Client: The target is a DUF4268 domain-containing protein from Porphyromonas, possibly just one domain of it. The site spans a helix, nearby loops and some strand residues.

Target sequence: MYTKAELAALKTEFWNAFARYASVQPSLRGRKKLWILHHTKVKGVALKFIVERRHVAVVIELSHNAHHERAEMLERIVPYMDTLQRDIDLPLETRTETTTEVGKCVTQIGIYKEGAFDYHVPQQWGDYFSFMAKYMYLLERNFLEIKPYISFEV

Starting minibinder: MTTEEKKDILDELVDIAEDRMDEKNASEDKQAEVMGTHMEANNEDEVSDELFDRAYALFLEAAQ

In silico complex, binder last:
């Protein structure tokens, strides 16, 4: 049984362990900044990990305040879904009107995995890490390929 | 201070900490702590005061 302080410490340990794991992966070795995450330079668009107790995901998250802004950005992305899917061996899913942990309404495009694994059990972190590192590498690479075409003003 | 301003300041603190830790050949555990803090912060919708304070502490430690 974990207190709130113990859960916070566990979360910190999870991310530290993930950083160690990712930094020795062949595709990521030598990077000082493993992934760009919220630094996409496209307003309201971030790359994000979702880490929950039976769920792990790697997503492009659209967090614009207004529904129509999220819908417009999604429309810009839709023509490039095949590019985003390249080399990813699980289907990309689009989830609109999804609520984040802090109650913000967002749209997510990404790879989701559910299972018996639980990040509250450190022995199971390897299942999270391998999924997270593999799919964030691919999704980020593919996102950077489409970025010039979705950030243009028409 | 806005969430965006907090993230920008945190990024600067961690960038400096990473560079200084690398320069003084900090342990792999310490470097992972810096990288992990940066990644956790860049993955959060909001940066908690605790997470921000942790980044600042790493910056100060790296400056030794």
């Amino acid at each position: 049984m974990y207190t709130k302080a113990e859960l916070a410490a566990l979360k910190t340990e999870f991310w530290n362990a993930f950083a160690r794991y990712a930094s020795v992966q062949p595709s990521l070795r030598g990077r000082k900044k493993l992934w760009i995450l919220h630094h996409t330079k496209v307003k309201g668009v971030a790359l994000k990990f979702i880490v929950e107790r039976r769920h792990v995901a790697v997503v492009i998250e659209l967090s614009h305040n207004a529904h129509h802004e999220r819908a417009e950005m999604l429309e810009r992305i839709v023509p490039y879904m095949d590019t985003l899917q390249r080399d990813i061996d699980l289907p990309l899913e689009t989830r609109t009107e999804t609520t984040t942990e802090v109650g913000k309404c967002v749209t997510q495009i990404g790879i989701y995995k559910e299972g018996a694994f639980d990040y509250h059990v450190p022995q199971q972190w390897g299942d999270y890490f391998s999924f997270m590192a593999k799919y964030m590498y691919l999704l980020e690479r593919n996102f950077l390929e489409i970025k010039p075409y979705i950030s243009f003003e028409v | 201070m806005t969430t965006e301003e907090k993230k920008d300041i945190l990024d600067e603190l961690v960038d400096i900490a990473e560079d200084r830790m690398d320069e003084k050949n900090a342990s792999e555990d310490k470097q992972a702590e810096v990288m992990g803090t940066h990644m956790e912060a860049n993955n959060e919708d909001e940066v908690s005061d605790e997470l921000f304070d942790r980044a600042y502490a790493l910056f100060l430690e790296a400056a030794q």

Consultant: All the structures and outcomes here are predictions, with no experiment behind them. We compare each variant with the working design, the best so far.

Client: What about G36Y with E40Y, in the binder's second helix?

Consultant: Gly36 grazes the target's Trp15, Asn16 and Ala19, and Glu40 rests against Trp15. Predicted binding is much weaker, with no reliable pose. The tyrosines may crowd the target helix, though neither can be blamed individually.

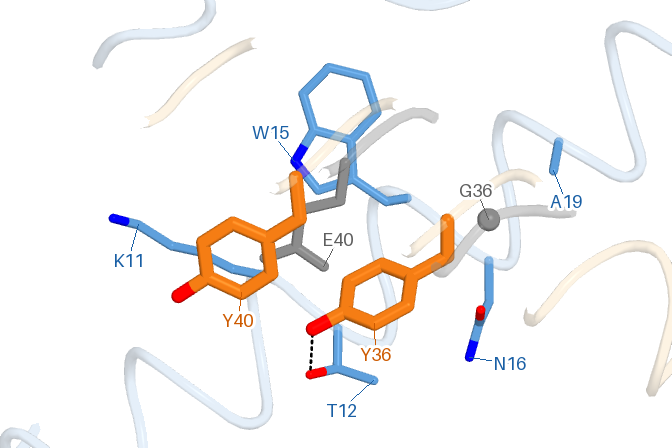
G36Y and E40Y near target Trp15 and Asn16, with old side chains gray, new ones orange and target residues blue. Dashes in these pictures mark polar contacts in a single prediction; the discussion ignores those that don't recur across predictions.

Client: And M35E, in the same helix?

Consultant: Met35 lies against the target's Leu34. The swap is expected to hurt badly, and the binder finds no convincing placement. A charge probably substitutes poorly in this hydrophobic contact.

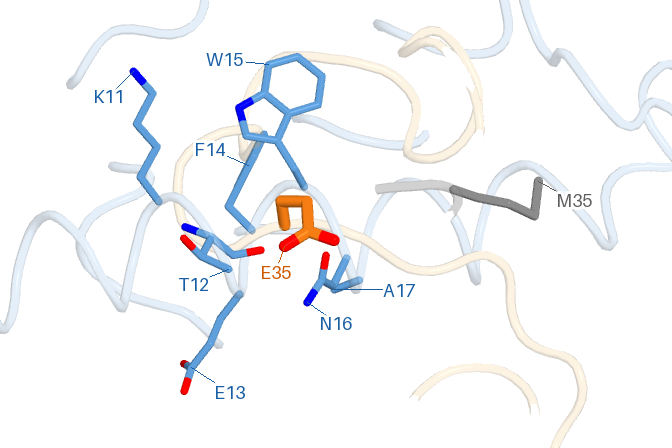
M35E overlaid on the earlier pose, with target Trp15 and Asn16.

Client: How does G36R with N43E fare?

Consultant: Besides replacing the glycine, it removes Asn43, which contacts the target's Trp15 and Phe49 and hydrogen-bonds to the Phe49 backbone. The modelled interaction gets far weaker, leaving no dependable pose. Crowding or the loss of that bond could be responsible.

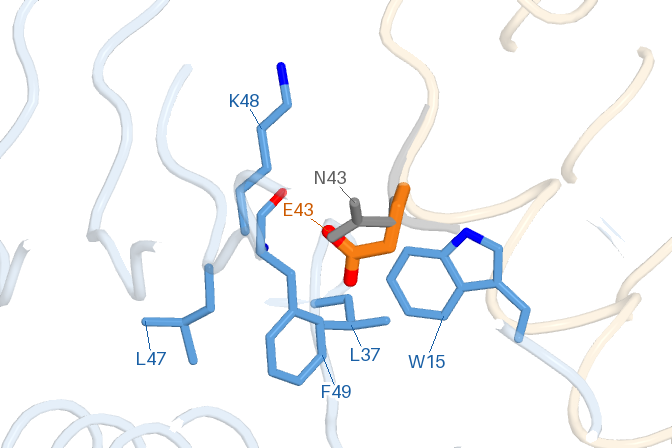
N43E overlaid on the earlier pose, with target Trp15 and Phe49.

Client: What happens with H38D?

Consultant: The binder's His38, in the second helix, leans on the target's Lys33. Aspartate is expected to reduce affinity sharply, and the pose becomes uncertain. A nearby lysine apparently isn't enough to make an acid suitable.

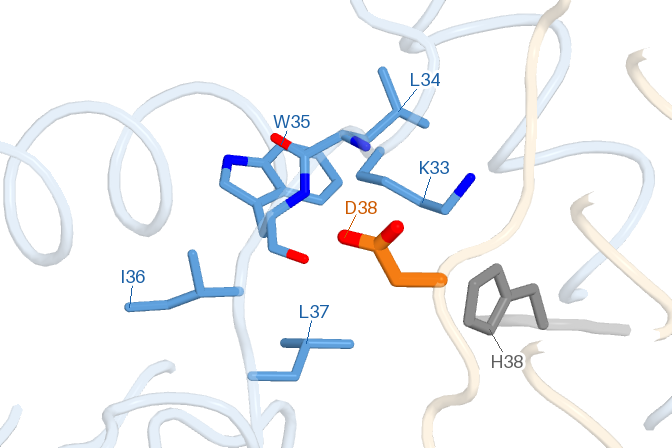
H38D overlaid on the earlier pose, with target Lys33 and Trp35.

Client: And E33N with E40D?

Consultant: Glu33, also in the second helix, brushes the target's Asn16, while Glu40 meets Trp15. The variant is inferior by the score. Asn33 skims Asn16 and Arg20, Asp40 still meets Trp15, and the binder's Asp11 gains contact with the target's His38. These contacts don't explain the decline.

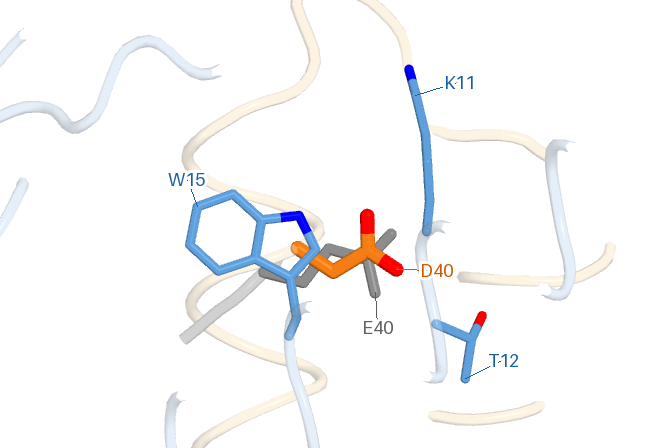
E40D beside target Lys11, Thr12 and Trp15.

Client: What about D29S with N43E?

Consultant: Asp29, early in the second helix, forms a salt bridge with the target's Arg20, and Asn43 holds the Phe49 backbone. Predicted binding is much weaker. The binder sits differently, with Ser29 grazing the target's Asn16 and Glu43 bonding to its Lys11 and Tyr119. The new polar contacts seem a poor trade for the original ones.

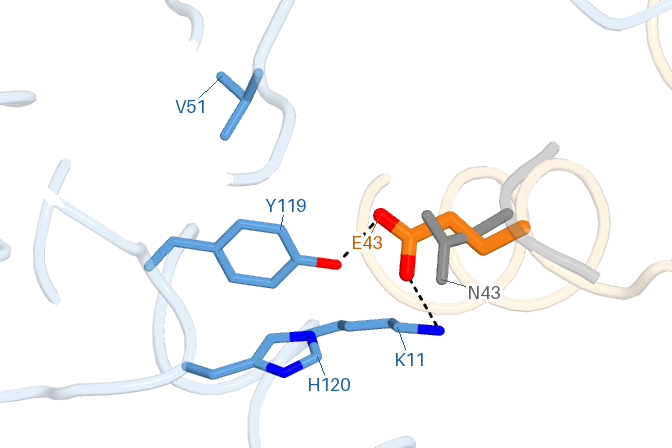
N43E with target Lys11 and Tyr119, the old binder overlaid on the new pose.

Client: What does G36T do alone?

Consultant: It adds a small branched side chain where glycine skirts the target helix. This is expected to hurt. Thr36 presses on the target's Trp15 and Asn16, and despite added contacts elsewhere, salt bridges to its Lys33 and Arg20 disappear. I infer that even modest bulk disturbs how the helices sit together.

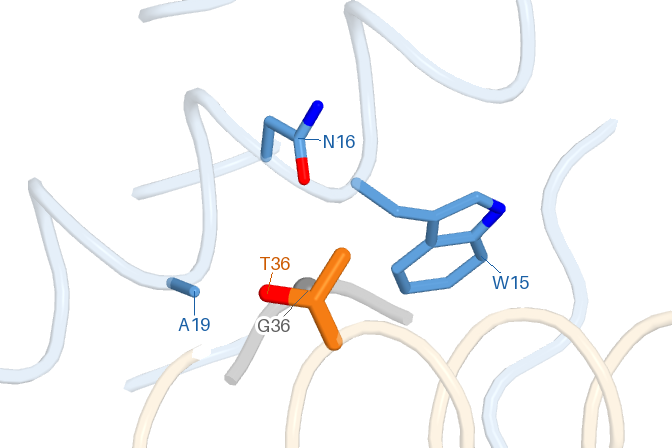
G36T beside target Trp15, Asn16 and Ala19.

Client: And D15E, in the first helix?

Consultant: Asp15 pairs with the target's Lys33. Predicted binding is about the same. Glu15 makes no lasting contact, and the binder's Glu18 also loses its bridge to Lys33, suggesting that these bridges contribute little.

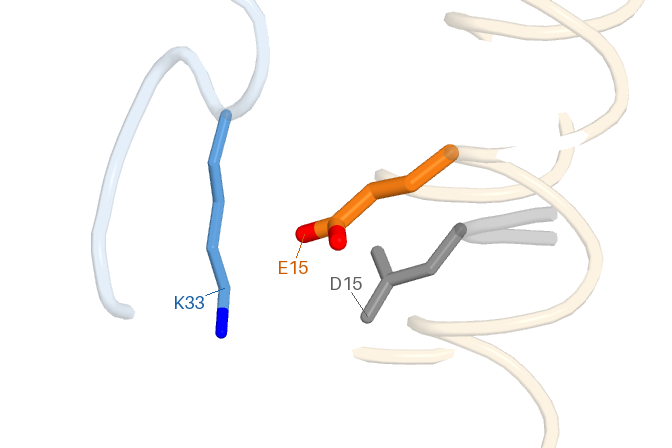
D15E near target Lys33.

Client: How about E33S with N43Y?

Consultant: Glu33 only brushes the target's Asn16, whereas Asn43 nestles against Trp15 and Phe49. The modelled interaction gets much weaker, and no trustworthy pose emerges. Tyrosine may be too large for the asparagine's place, but the pairing leaves that unproven.

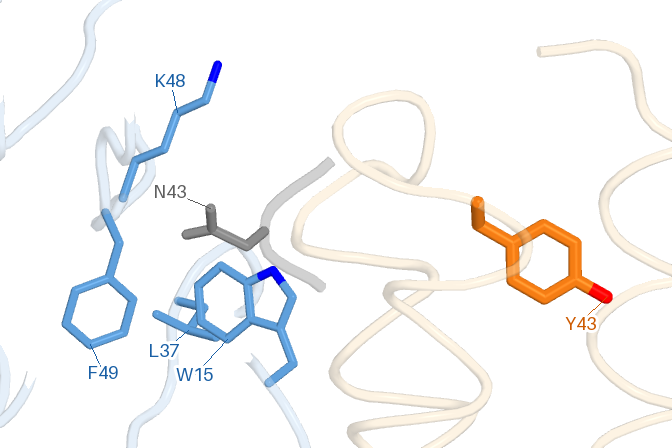
N43Y overlaid on the earlier pose, with target Trp15 and Phe49.

Client: What about D11N with R54Y?

Consultant: Asp11, in the first helix, grazes the target's His38 and His39. Arg54, in the third, hydrogen-bonds to its Thr12. By the score, the variant is roughly level. Asn11 settles against His38, and Tyr54 touches Thr12 without the hydrogen bond, which may therefore be dispensable.

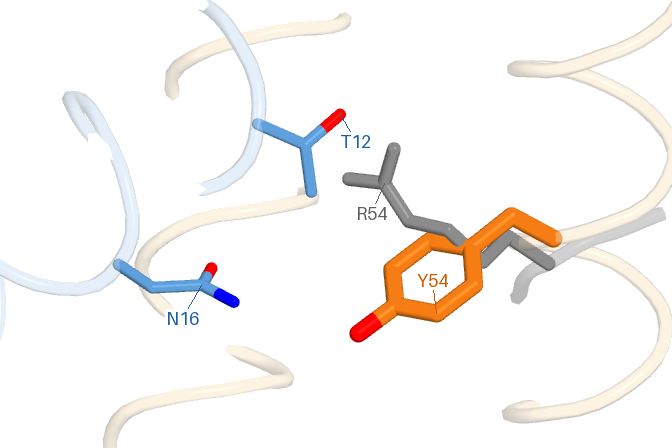
R54Y beside target Thr12 and Asn16.

Client: And E28M?

Consultant: Glu28, near the start of the second helix, has no persistent target contact. The swap is expected to make little difference. Met28 just reaches the target's Ser23, probably burying too little surface to matter.

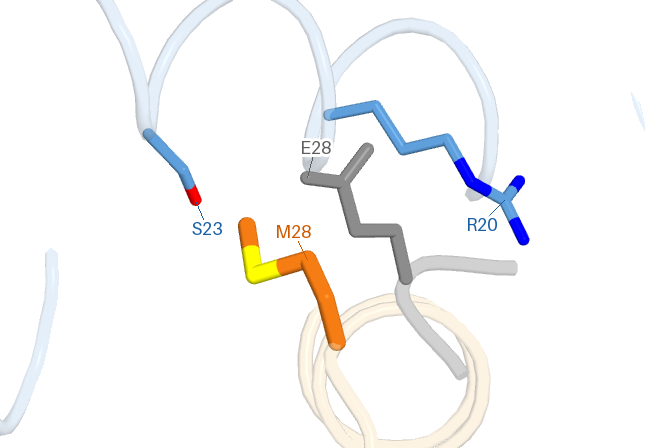
E28M near target Arg20 and Ser23.

Client: How does A32M with N43Q do?

Consultant: Ala32, in the second helix, sits against the target's Arg20, and Asn43 bonds to the Phe49 backbone. Predicted binding is weaker. Met32 spreads across the target's Ala19, Arg20 and Ser23, while Gln43 keeps Trp15 but bonds to the Val51 backbone instead. Reach may matter as much as having an amide, although methionine could share the blame.

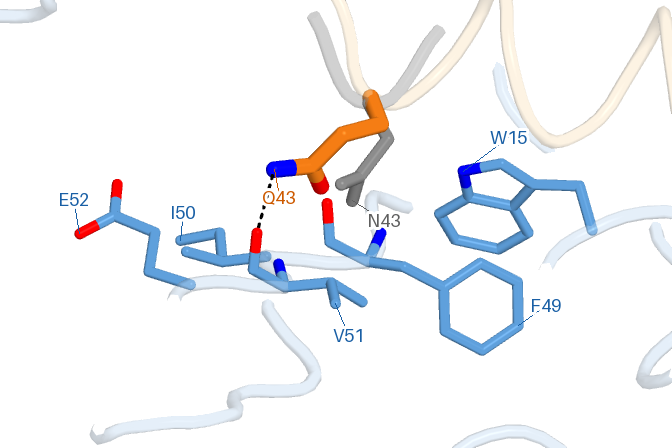
N43Q with target Phe49 and Val51, the old binder overlaid on the new pose.

Client: What of D22G with G36E?

Consultant: Asp22, in the first helix, pairs with the target's Lys32, and Gly36 faces the target helix. Together the swaps are expected to reduce affinity greatly, with no credible pose. Crowding at 36 is plausible, but glycine at 22 also removes a charge and could loosen its helix.

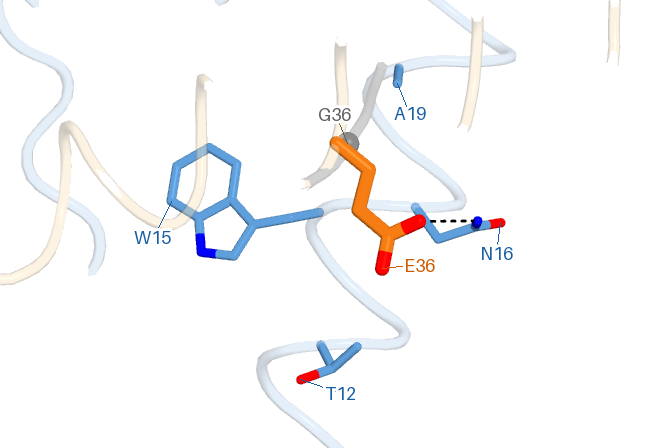
G36E beside target Trp15, Asn16 and Ala19.

Client: And G36T with E40F?

Consultant: Both original residues border the target's Trp15. The variant is inferior by the score. Thr36 contacts Trp15 and Asn16, Phe40 contacts Lys11 and Trp15, and the binder's Asp29 and Ala32 let go of Arg20. Threonine alone also scores lower, so this says little about phenylalanine.

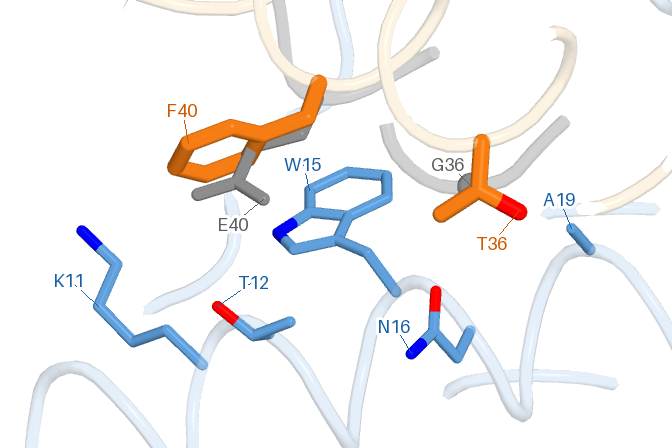
E40F and G36T beside target Lys11, Trp15 and Asn16.

Client: What happens with H38F?

Consultant: It replaces the binder histidine that leans on the target's Lys33. The swap is expected to enhance affinity, and this becomes the working design. Phe38 has no consistent target contact, but the binder's Glu40 gains contacts with Lys11 and Thr12, while Glu18 loses its Lys33 bridge. The benefit may be indirect, perhaps through packing within the binder, which could also explain why aspartate fares poorly.

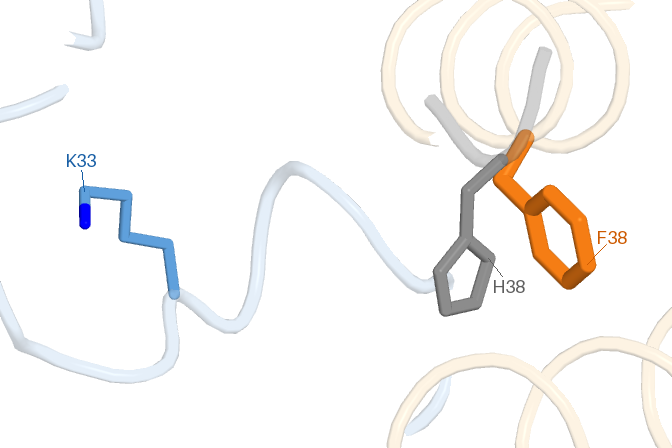
H38F near target Lys33.

Client: With Phe38 kept, what about V14R?

Consultant: Val14, in the first helix, makes no regular contact with the target. The modelled interaction is essentially unchanged. Arg14 merely skims the target's Trp35, probably too lightly to contribute.

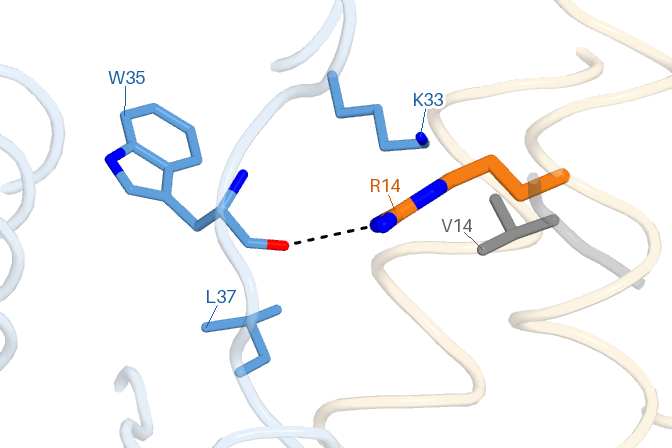
V14R near target Lys33, Trp35 and Leu37.

Client: And E40T with D45L?

Consultant: Glu40 now touches the target's Lys11, Thr12 and Trp15, hydrogen-bonding to Thr12. Asp45, in the loop after the second helix, pairs with the target's Lys48, bonds to Thr100 and touches Val102, though it lies near the like-charged Glu61. Predicted binding is far weaker. Thr40 retains Thr12 and Trp15, Leu45 touches Glu101 and Val102, and the binder's Asn43 loses Phe49. Leucine cannot replace those polar bonds, a likely cost, though threonine may contribute.

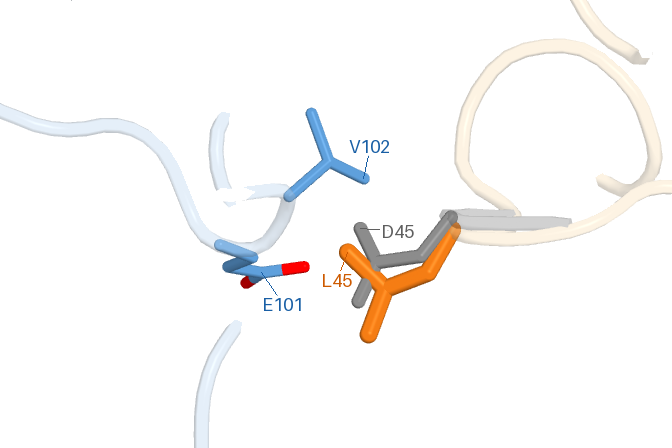
D45L with target Glu101 and Val102, the old binder overlaid on the new pose.

Client: How about A32I with G36I?

Consultant: These small residues face the target helix, Ala32 at Arg20 and Gly36 around Asn16. The pair is expected to hurt considerably. Ile32 keeps Arg20 and Ile36 meets Asn16 and Ala19, but the binder shifts, its Arg54 leaving Thr12 and its Glu40 leaving Lys11. The branched side chains probably wedge the helices out of position.

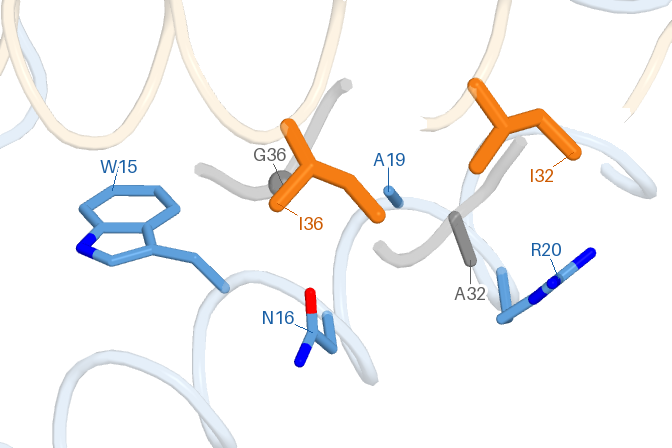
G36I and A32I beside target Asn16, Ala19 and Arg20.

Client: And E40F with A57S?

Consultant: Glu40 lies against the target's Lys11, Thr12 and Trp15, while Ala57, in the third helix, has no stable target contact. The variant is superior by the score, so both swaps are kept. Phe40 covers the same residues, and Ser57 stays off the interface. The binder's Lys7, Asp11 and Asp22 gain polar bonds to the target's His39, Lys33 and Lys32, respectively, while Arg54 loses contact with Thr12. An aromatic ring plausibly suits the tryptophan and the lysine's hydrocarbon stem, but neither swap is isolated.

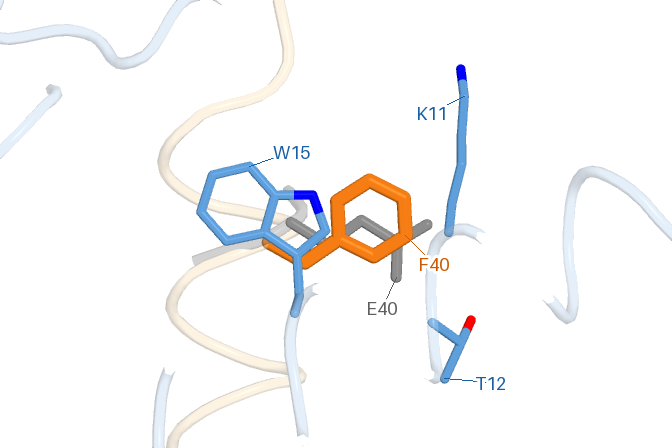
E40F beside target Lys11, Thr12 and Trp15.

Client: Which design comes out best overall?

Consultant: The one carrying H38F, E40F and A57S. Its predicted binding is much stronger than the starting design's, and its interface is modelled with confidence.

Final sequence: MTTEEKKDILDELVDIAEDRMDEKNASEDKQAEVMGTFMFANNEDEVSDELFDRAYSLFLEAAQ

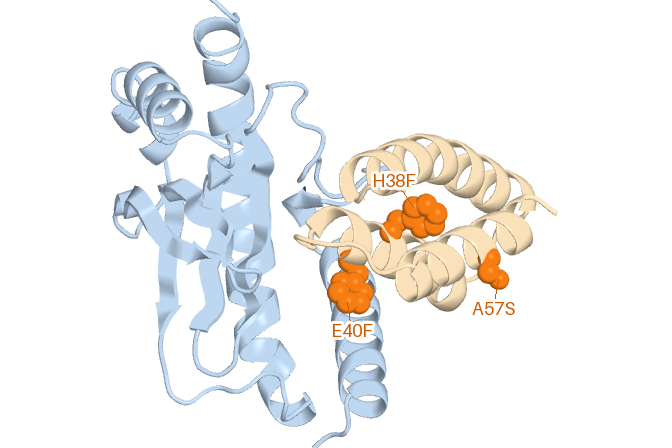
The final complex, with the target pale blue, the binder pale orange and the changed side chains as orange spheres.

Client: So what does this target want from a binder?

Consultant: The predictions favor a helix fitted closely around the target's Trp15. Binder Met39, never varied, fills a hydrophobic patch formed by Trp15, Phe18, Ala19 and Trp35. Around it, they favor phenylalanine at 40, glycine at 36, probably a small residue at 32, and hydrophobic residues at 35 and 38, though neither of those last two steadily touches the target in the final model.

Short polar side chains continue the interface: binder Asn42 bonds to the target loop from Ile36 to His39, Asn43 to the Phe49 backbone, and Asp45 to Lys48 and Thr100. Binder acids face the target's Arg20, Lys32 and Lys33, although some Lys33 bridges look expendable.

Avoid bulk at 36 and acids at 35 or 38. Be wary of replacing Asn43 or Asp45, since every variant that does so has weaker predicted binding, though always alongside another swap.